A tyrosine on a strand near the end of the target's chain lies within reach of both CDR1 and CDR3 of the starting nanobody. The target is a bacterial Ig-like domain-containing protein from Bacilli, possibly a single domain of it. All structures and binding effects here are computed and would need testing in the laboratory.

Target sequence: MTVKESSISTTGLTVIFENNSDEQGVYSEDFLLEEEVEGNWYEVPTIVDEYGFAEPGYELPPSKTEEFTVDWESLYGNLDSGNYRIIKSMANVREPGDYDDYYLAAQFTIE

Starting nanobody: EVQLVESGGGLVQAGGSLRLSCVASGISARLLFVAWYRQPPGNERDWVATIGSGFIMYADSVKGRFTVSRDNAKNTLYLQMNSLEPEDTATYYCWDNYRQIWGQGTLVTVSS

Co-folded model of the target and the binder:
Amino acid sequence: MTVKESSISTTGLTVIFENNSDEQGVYSEDFLLEEEVEGNWYEVPTIVDEYGFAEPGYELPPSKTEEFTVDWESLYGNLDSGNYRIIKSMANVREPGDYDDYYLAAQFTIE
Amino acid sequence: EVQLVESGGGLVQAGGSLRLSCVASGISARLLFVAWYRQPPGNERDWVATIGSGFIMYADSVKGRFTVSRDNAKNTLYLQMNSLEPEDTATYYCWDNYRQIWGQGTLVTVSS
């Protein structure tokens, strides 16, 4: 997963997914933001207590590339200047009860 | 820090139902992959169900009887347990896979 550099704003960005495996990928709207402070990563605080992600899963077929646009303004507001990363979860689902899960990270900077 | 707190456990007769809750609290209490586990008395923790990004999965032993869901607004996960059997007696734990943390557990006792 990488960040589309031209998409970076204080309220959102677009990520690019590449599935270089032979397995079906599944992702959703869920994400986390972390900020690097003095060489360590810390979760960015939310500005709301009550927020859920939409439940639909999106498919990422083998050898496909997909873009996904994230708007975090309602969750985090406008980000301050700093170094950040976005975390998204991905699953490879082969059949019911047969899956692997992993996390994707992409760094970006707010000037 | 994020903390997980399970609740809703108790004593129930076989064939009964319970609804467990797992509430995430903290400065950024967002959940990505969360699972329910259970530990029967004197045994290891066993996987029960996972709710992840765009999918839900169940252990074969609970399929059709247990339903996992989440409240989109409150960082809360639920485990609805129906048609309970004495073999379901265990301490039930919530697991946050990203942060690698457990809740403290809630005890479910199913009497015959």

That tyrosine is Tyr103. Numbering is sequential along each chain, not an antibody scheme. Every swap is in the binder, and each variant is built on and compared with the current lead, initially the starting nanobody.

## Variant 1: F55H

Q: I'm tempted to drop F55H from the panel. Would that mean missing a better binder?

A: Yes, keep it; it is predicted to bind far better and becomes the current lead. In CDR2, Phe55 lies against the target's Ala91 and Tyr99. Histidine keeps the Tyr99 contact and hydrogen-bonds to the target's Asp101. A ring that can also donate a hydrogen bond probably suits this aromatic and acidic spot, although neighbouring contacts change too.

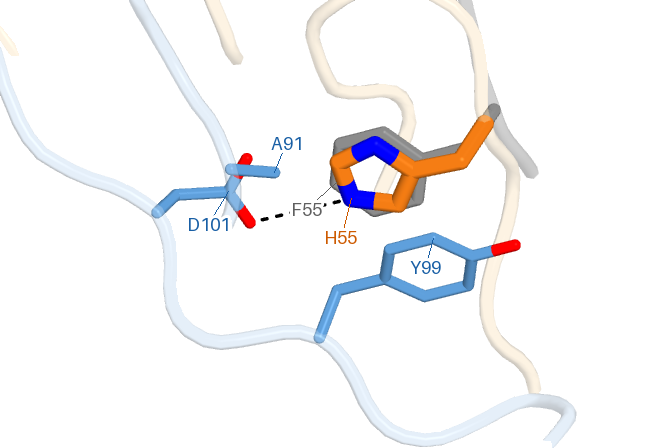
F55H beside the target's Ala91, Tyr99 and Asp101, with the old side chain gray, the new one orange and target residues blue. Dashes in these pictures mark polar contacts in a single prediction; the description keeps to bonds found in a majority of the models.

## Variant 2: M57V

Q: Could M57V cost the binder some of its grip on the target?

A: No, the predicted grip stays about as before, and the lead is unchanged. Met57 in CDR2 reaches the target's Gly97, Asp98 and Tyr99. The shorter valine touches only Tyr99, so the extra reach seems to add little.

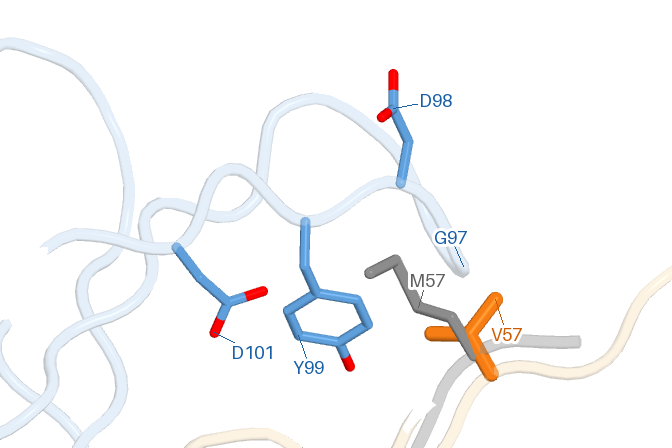
M57V with the target's Gly97, Asp98, Tyr99 and Asp101.

## Variant 3: R30I

Q: What happens to binding if we go with R30I?

A: It improves in the prediction, and R30I joins F55H in the current lead. Arg30 in CDR1 hydrogen-bonds to the backbone of the target's Phe31 and rests against its Leu32, Phe53 and Leu75. Isoleucine gives up the bond, keeps the packing and adds the target's Thr46 and Tyr76. This largely hydrophobic pocket appears to prefer an uncharged occupant.

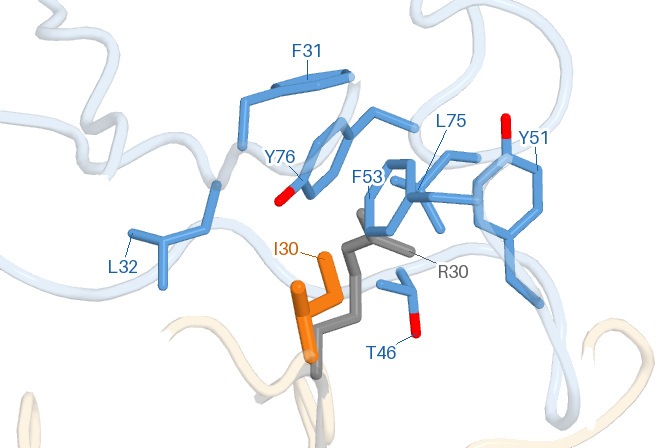
R30I among the target's Phe31, Leu32, Thr46, Phe53, Leu75 and Tyr76.

## Variant 4: F33K

Q: Does F33K raise, lower or preserve binding?

A: It lowers predicted binding and is not kept. Phe33 in CDR1 lies on the target's Asp101 and Tyr103. Lysine leaves Tyr103, touches Ser89 and Asp101, and forms a salt bridge with the target's Asp30. The binder shifts, and its Ile27 loses its backbone hydrogen bonds to the target's Thr46. In this setting, the rearrangement may cost more than the salt bridge returns.

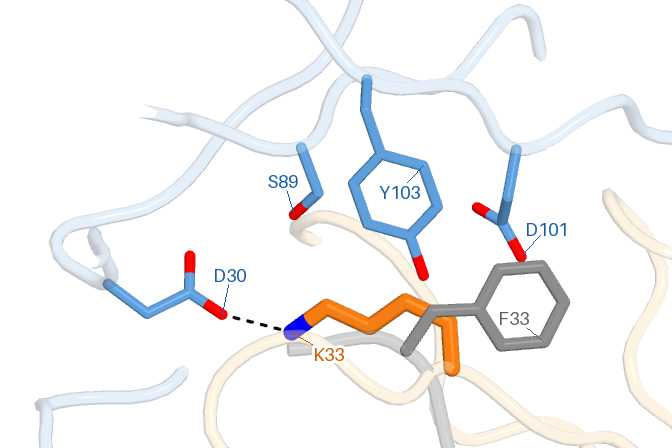
F33K with the target's Asp30, Ser89, Asp101 and Tyr103.

## Variant 5: M57L

Q: If I leave M57L off the panel, do I miss a better binder?

A: No, it is predicted to bind about the same, so the lead stands. Leucine trades methionine's contact with the target's Asp98 for one with Gly97 and stays on Tyr99. As with valine, this CDR2 position seems indifferent to the exact hydrophobic shape.

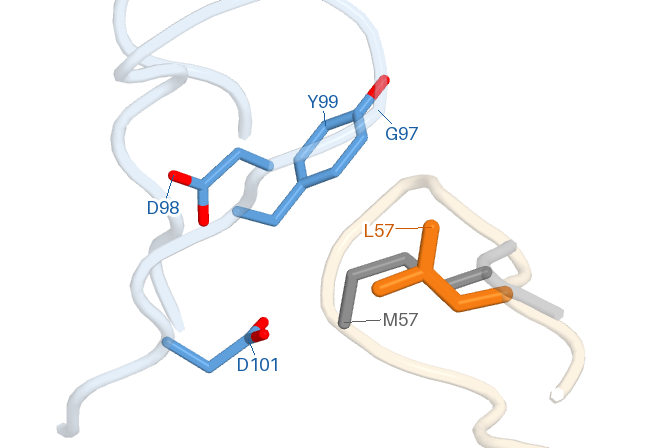
M57L with the target's Gly97, Asp98, Tyr99 and Asp101.

## Variant 6: S53V

Q: Could S53V loosen the binder's hold?

A: No, the modelled hold is much the same, and the lead keeps serine. Ser53 in CDR2 touches the target's Tyr27 and Ser89 and hydrogen-bonds to the Ser89 backbone. Valine loses that bond but adds packing with the target's Val26 and Met90, while its backbone bonds to Asp101. The gains and losses plausibly cancel.

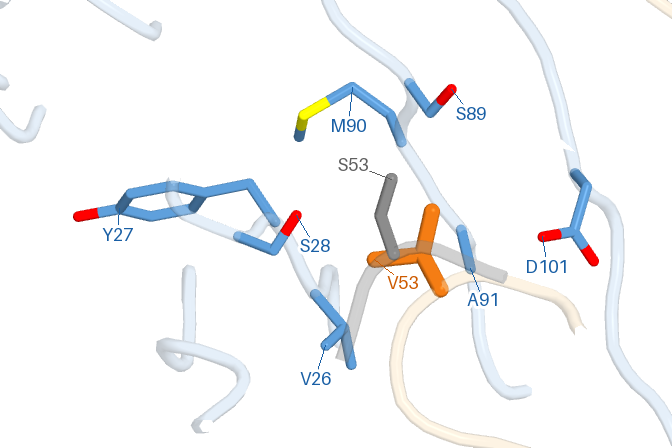
S53V near the target's Val26, Tyr27, Ser89, Met90 and Asp101.

## Variant 7: S53D/I56N/Y98K

Q: What happens to binding with S53D/I56N/Y98K?

A: Predicted binding gets far weaker, and the set is discarded. No reliable binding position emerges, so only the old contacts can guide us. Tyr98 in CDR3 sits against the target's Leu32, Ile87 and Tyr103 and hydrogen-bonds to Glu34, a combination lysine would struggle to match. However, Asp53 also brings charge to a partly hydrophobic patch, and Asn56 replaces a CDR2 residue that only grazes the target's Tyr99. No single swap can be blamed.

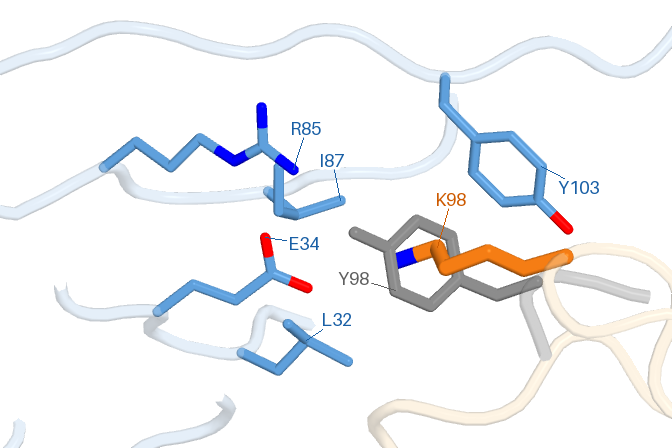
Y98K, with the variant laid onto the earlier pose, near the target's Leu32, Glu34, Ile87 and Tyr103.

## Variant 8: I27K/F33Y/Y98P

Q: Indicate whether I27K/F33Y/Y98P raises, lowers or preserves binding.

A: It lowers predicted binding sharply, and the lead stays. The variant cannot be placed on the target with any certainty. Proline removes Tyr98's aromatic ring and hydroxyl and constrains the CDR3 backbone. Lys27 alters the CDR1 residue whose backbone pairs with the target's Thr46, and Tyr33 adds a hydroxyl near the target's Asp101. Their effects cannot be separated here.

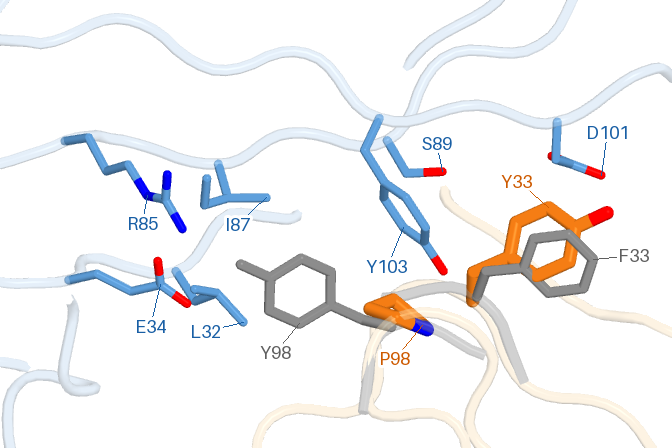
Y98P and F33Y, laid onto the earlier pose, near the target's Leu32, Glu34, Ile87, Asp101 and Tyr103.

## Variant 9: N97D

Q: I'm tempted to skip N97D. Would I be passing over a better binder?

A: No, its computed binding is about the same, and it is not adopted. Asparagine and aspartate at this CDR3 position both touch and hydrogen-bond to the target's Tyr103. Their similar shape, with an oxygen to accept a hydrogen bond, probably makes them interchangeable here.

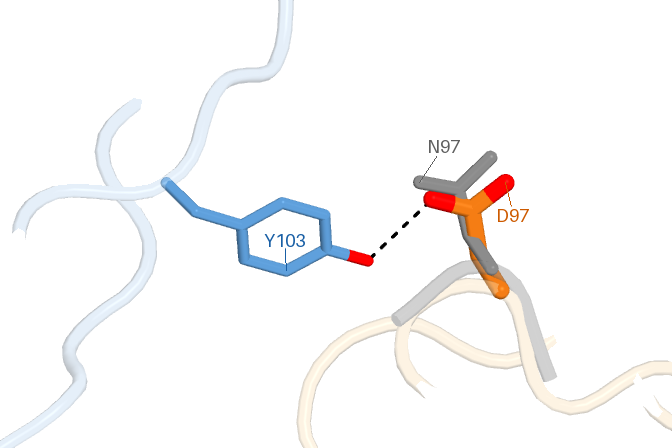
N97D beside the target's Tyr103.

## Variant 10: S28W

Q: Could S28W cost the binder some grip?

A: Yes, the predicted grip loosens, so serine stays. Ser28 in CDR1 hydrogen-bonds to the target's Glu43. Tryptophan rests on the target's Pro45 and Thr46 instead, and the neighbouring binder Ile27 loses its backbone-to-backbone bond with Thr46. The bulky ring likely disturbs a close polar fit.

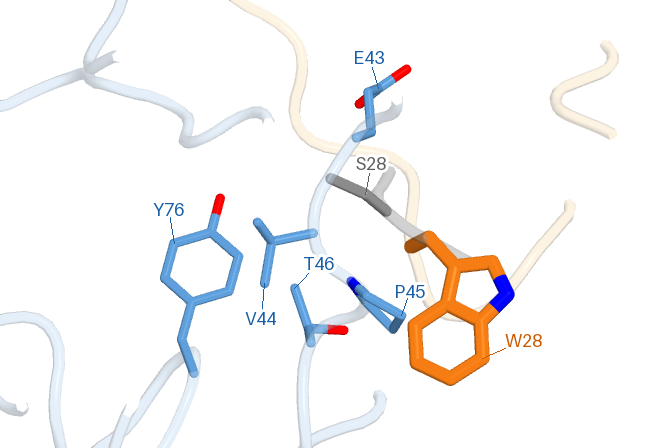
S28W with the target's Glu43, Val44, Pro45, Thr46 and Tyr76.

## Variant 11: I30E

Q: What happens to binding if we choose I30E?

A: It is predicted to get much weaker, and the lead retains isoleucine. Glutamate loses Ile30's contacts with the target's Leu32, Thr46, Phe53, Leu75 and Tyr76, touching only Tyr51. Burying a carboxylate is costly, which fits the earlier inference that this pocket favors a hydrophobic side chain.

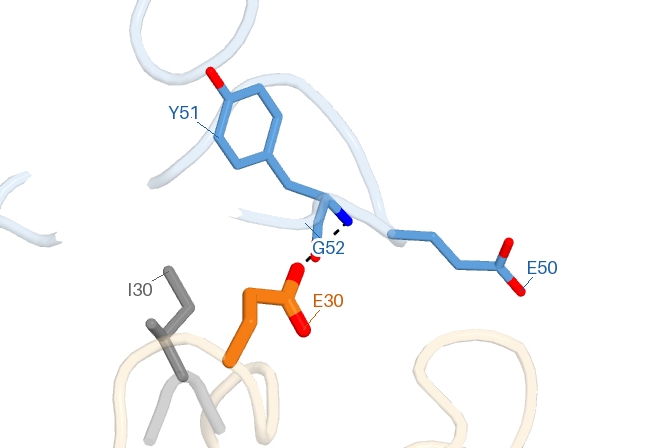
I30E, with the old binder laid onto the new pose, near the target's Glu50, Tyr51 and Gly52.

## Variant 12: I56K

Q: Does I56K raise, lower or preserve binding?

A: It roughly preserves predicted binding, leaving the lead as it is. Ile56 in CDR2 only brushes the target's Tyr99, whereas lysine forms a salt bridge with the target's Glu55. A charge pair at the edge of an interface competes with water, which may explain the lack of gain.

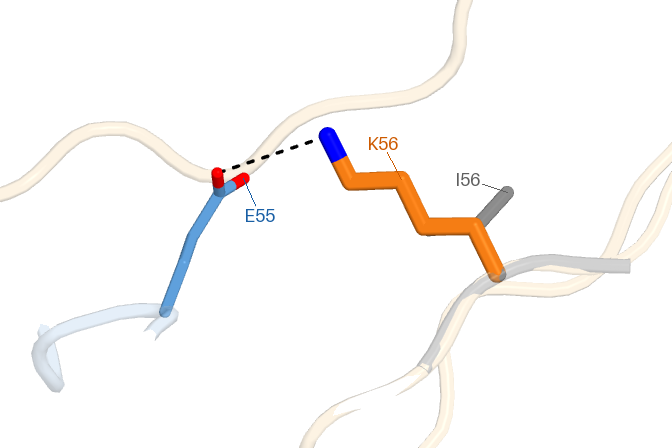
I56K with the target's Glu55.

## Variant 13: I30R/L32G/Y98F

Q: Would dropping I30R/L32G/Y98F from the panel mean missing a better binder?

A: No, drop it; predicted binding declines steeply, and no dependable bound arrangement is found. Arginine undoes the earlier gain at position 30. Glycine removes a CDR1 side chain that lies against the target's Asp30, Phe31, Leu32 and Tyr103. Phenylalanine lacks the hydroxyl Tyr98 offers the target's Glu34. Each could contribute, but their shares are unknown.

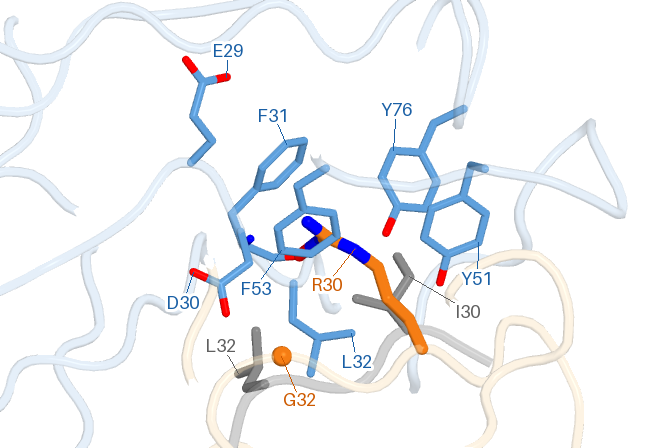
I30R and L32G near the target's Asp30, Phe31, Leu32, Phe53 and Tyr76.

## Variant 14: F33Y

Q: Could F33Y weaken the binder's grip?

A: No, the expected grip stays about as before, and the lead is unchanged. Tyrosine lies on the target's Asp101 and Tyr103 just as phenylalanine does, and its hydroxyl finds no bonding partner on the target. This swap alone therefore does not account for variant 8.

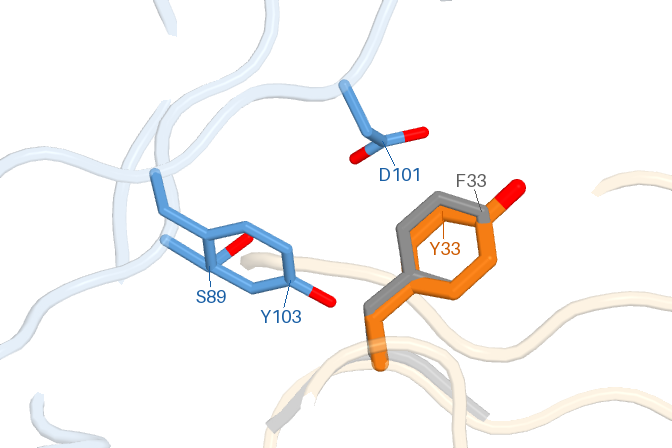
F33Y with the target's Ser89, Asp101 and Tyr103.

## Variant 15: F33K/S53V/N97D

Q: What happens to binding if we go with F33K/S53V/N97D?

A: It improves in the model, and all three swaps enter the current lead. Lys33 gives up phenylalanine's contact with the target's Tyr103 and forms a salt bridge with Asp101, rather than with Asp30 as in variant 4. Val53 trades serine's hydrogen bond for wider packing on the target's Val26, Tyr27, Ser89 and Met90, and Asp97 keeps the bond to Tyr103. Separately, F33K is unfavorable and the others are neutral, so the gain belongs to the combination. Its partners may help the lysine settle without displacing the binder.

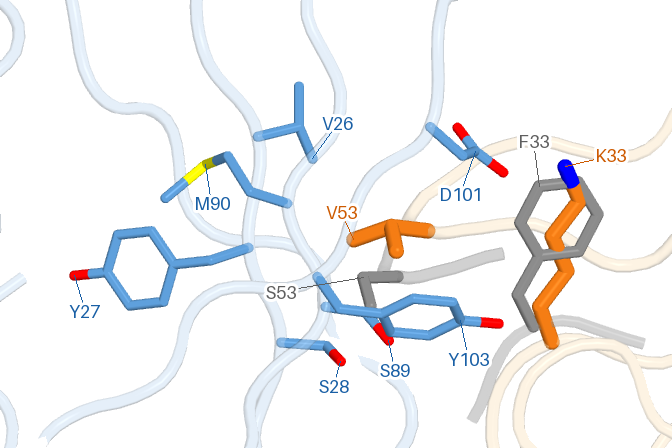
S53V and F33K near the target's Val26, Tyr27, Ser89, Met90, Asp101 and Tyr103.

## Variant 16: Y98M

Q: Indicate whether Y98M raises, lowers or preserves binding.

A: It lowers predicted binding greatly and is not kept. Methionine loses Tyr98's contacts with the target's Leu32, Glu34 and Ile87, lying instead on Ser89, Asp101, Tyr102 and Tyr103. The binder shifts, breaking the backbone bonds between its Ile27 and the target's Thr46. Tyrosine's ring and hydroxyl apparently anchor the whole arrangement, consistent with the poor showing of every variant that replaces it.

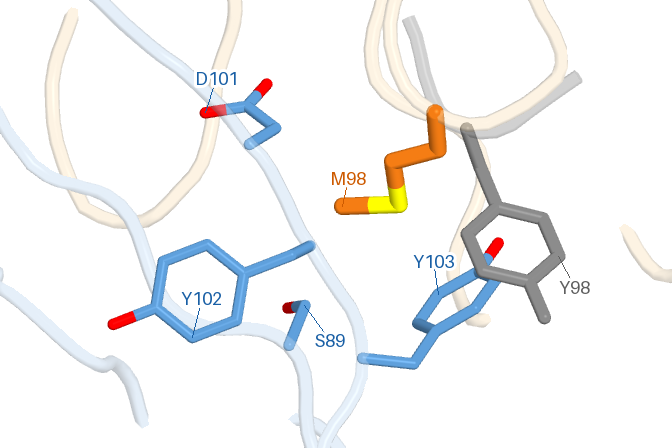
Y98M, with the old binder laid onto the new pose, near the target's Ser89, Asp101, Tyr102 and Tyr103.

## What the target wants

The best design is variant 15, which carries R30I/F33K/S53V/F55H/N97D and is predicted to bind far better than the start, with a confidently modelled interface.

Final sequence: EVQLVESGGGLVQAGGSLRLSCVASGISAILLKVAWYRQPPGNERDWVATIGVGHIMYADSVKGRFTVSRDNAKNTLYLQMNSLEPEDTATYYCWDDYRQIWGQGTLVTVSS

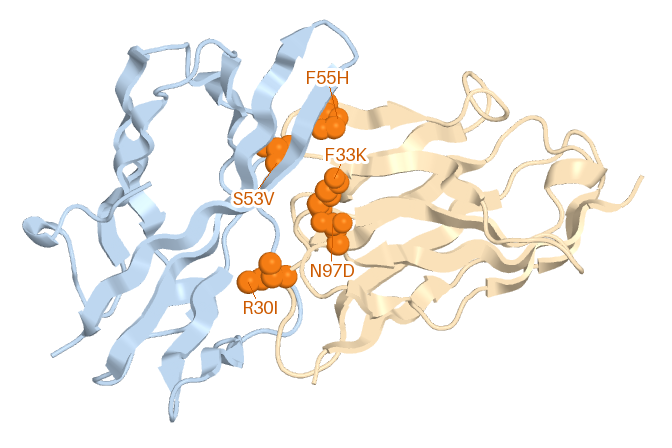
The final complex, with the target pale blue, the binder pale orange and side chains that differ from the start as orange spheres.

The predictions favor a hydrophobic side chain at binder position 30, filling the pocket around the target's Leu32, Phe53, Leu75 and Tyr76. They favor tyrosine at 98, spanning the target's Ile87, Tyr103 and Glu34, and histidine at 55, meeting its Tyr99 and Asp101. Small, polar Ser28 suits the target's Glu43 and leaves CDR1's backbone pairing with Thr46 intact. Position 33 accepts phenylalanine or tyrosine, while lysine is favored only in the combination with Val53 and Asp97. Positions 56 and 57 tolerate the single swaps tried.

The predictions argue against charge at 30, bulk at 28 and replacing Tyr98. They also caution against choosing a swap for its salt bridge alone, even on this acidic surface.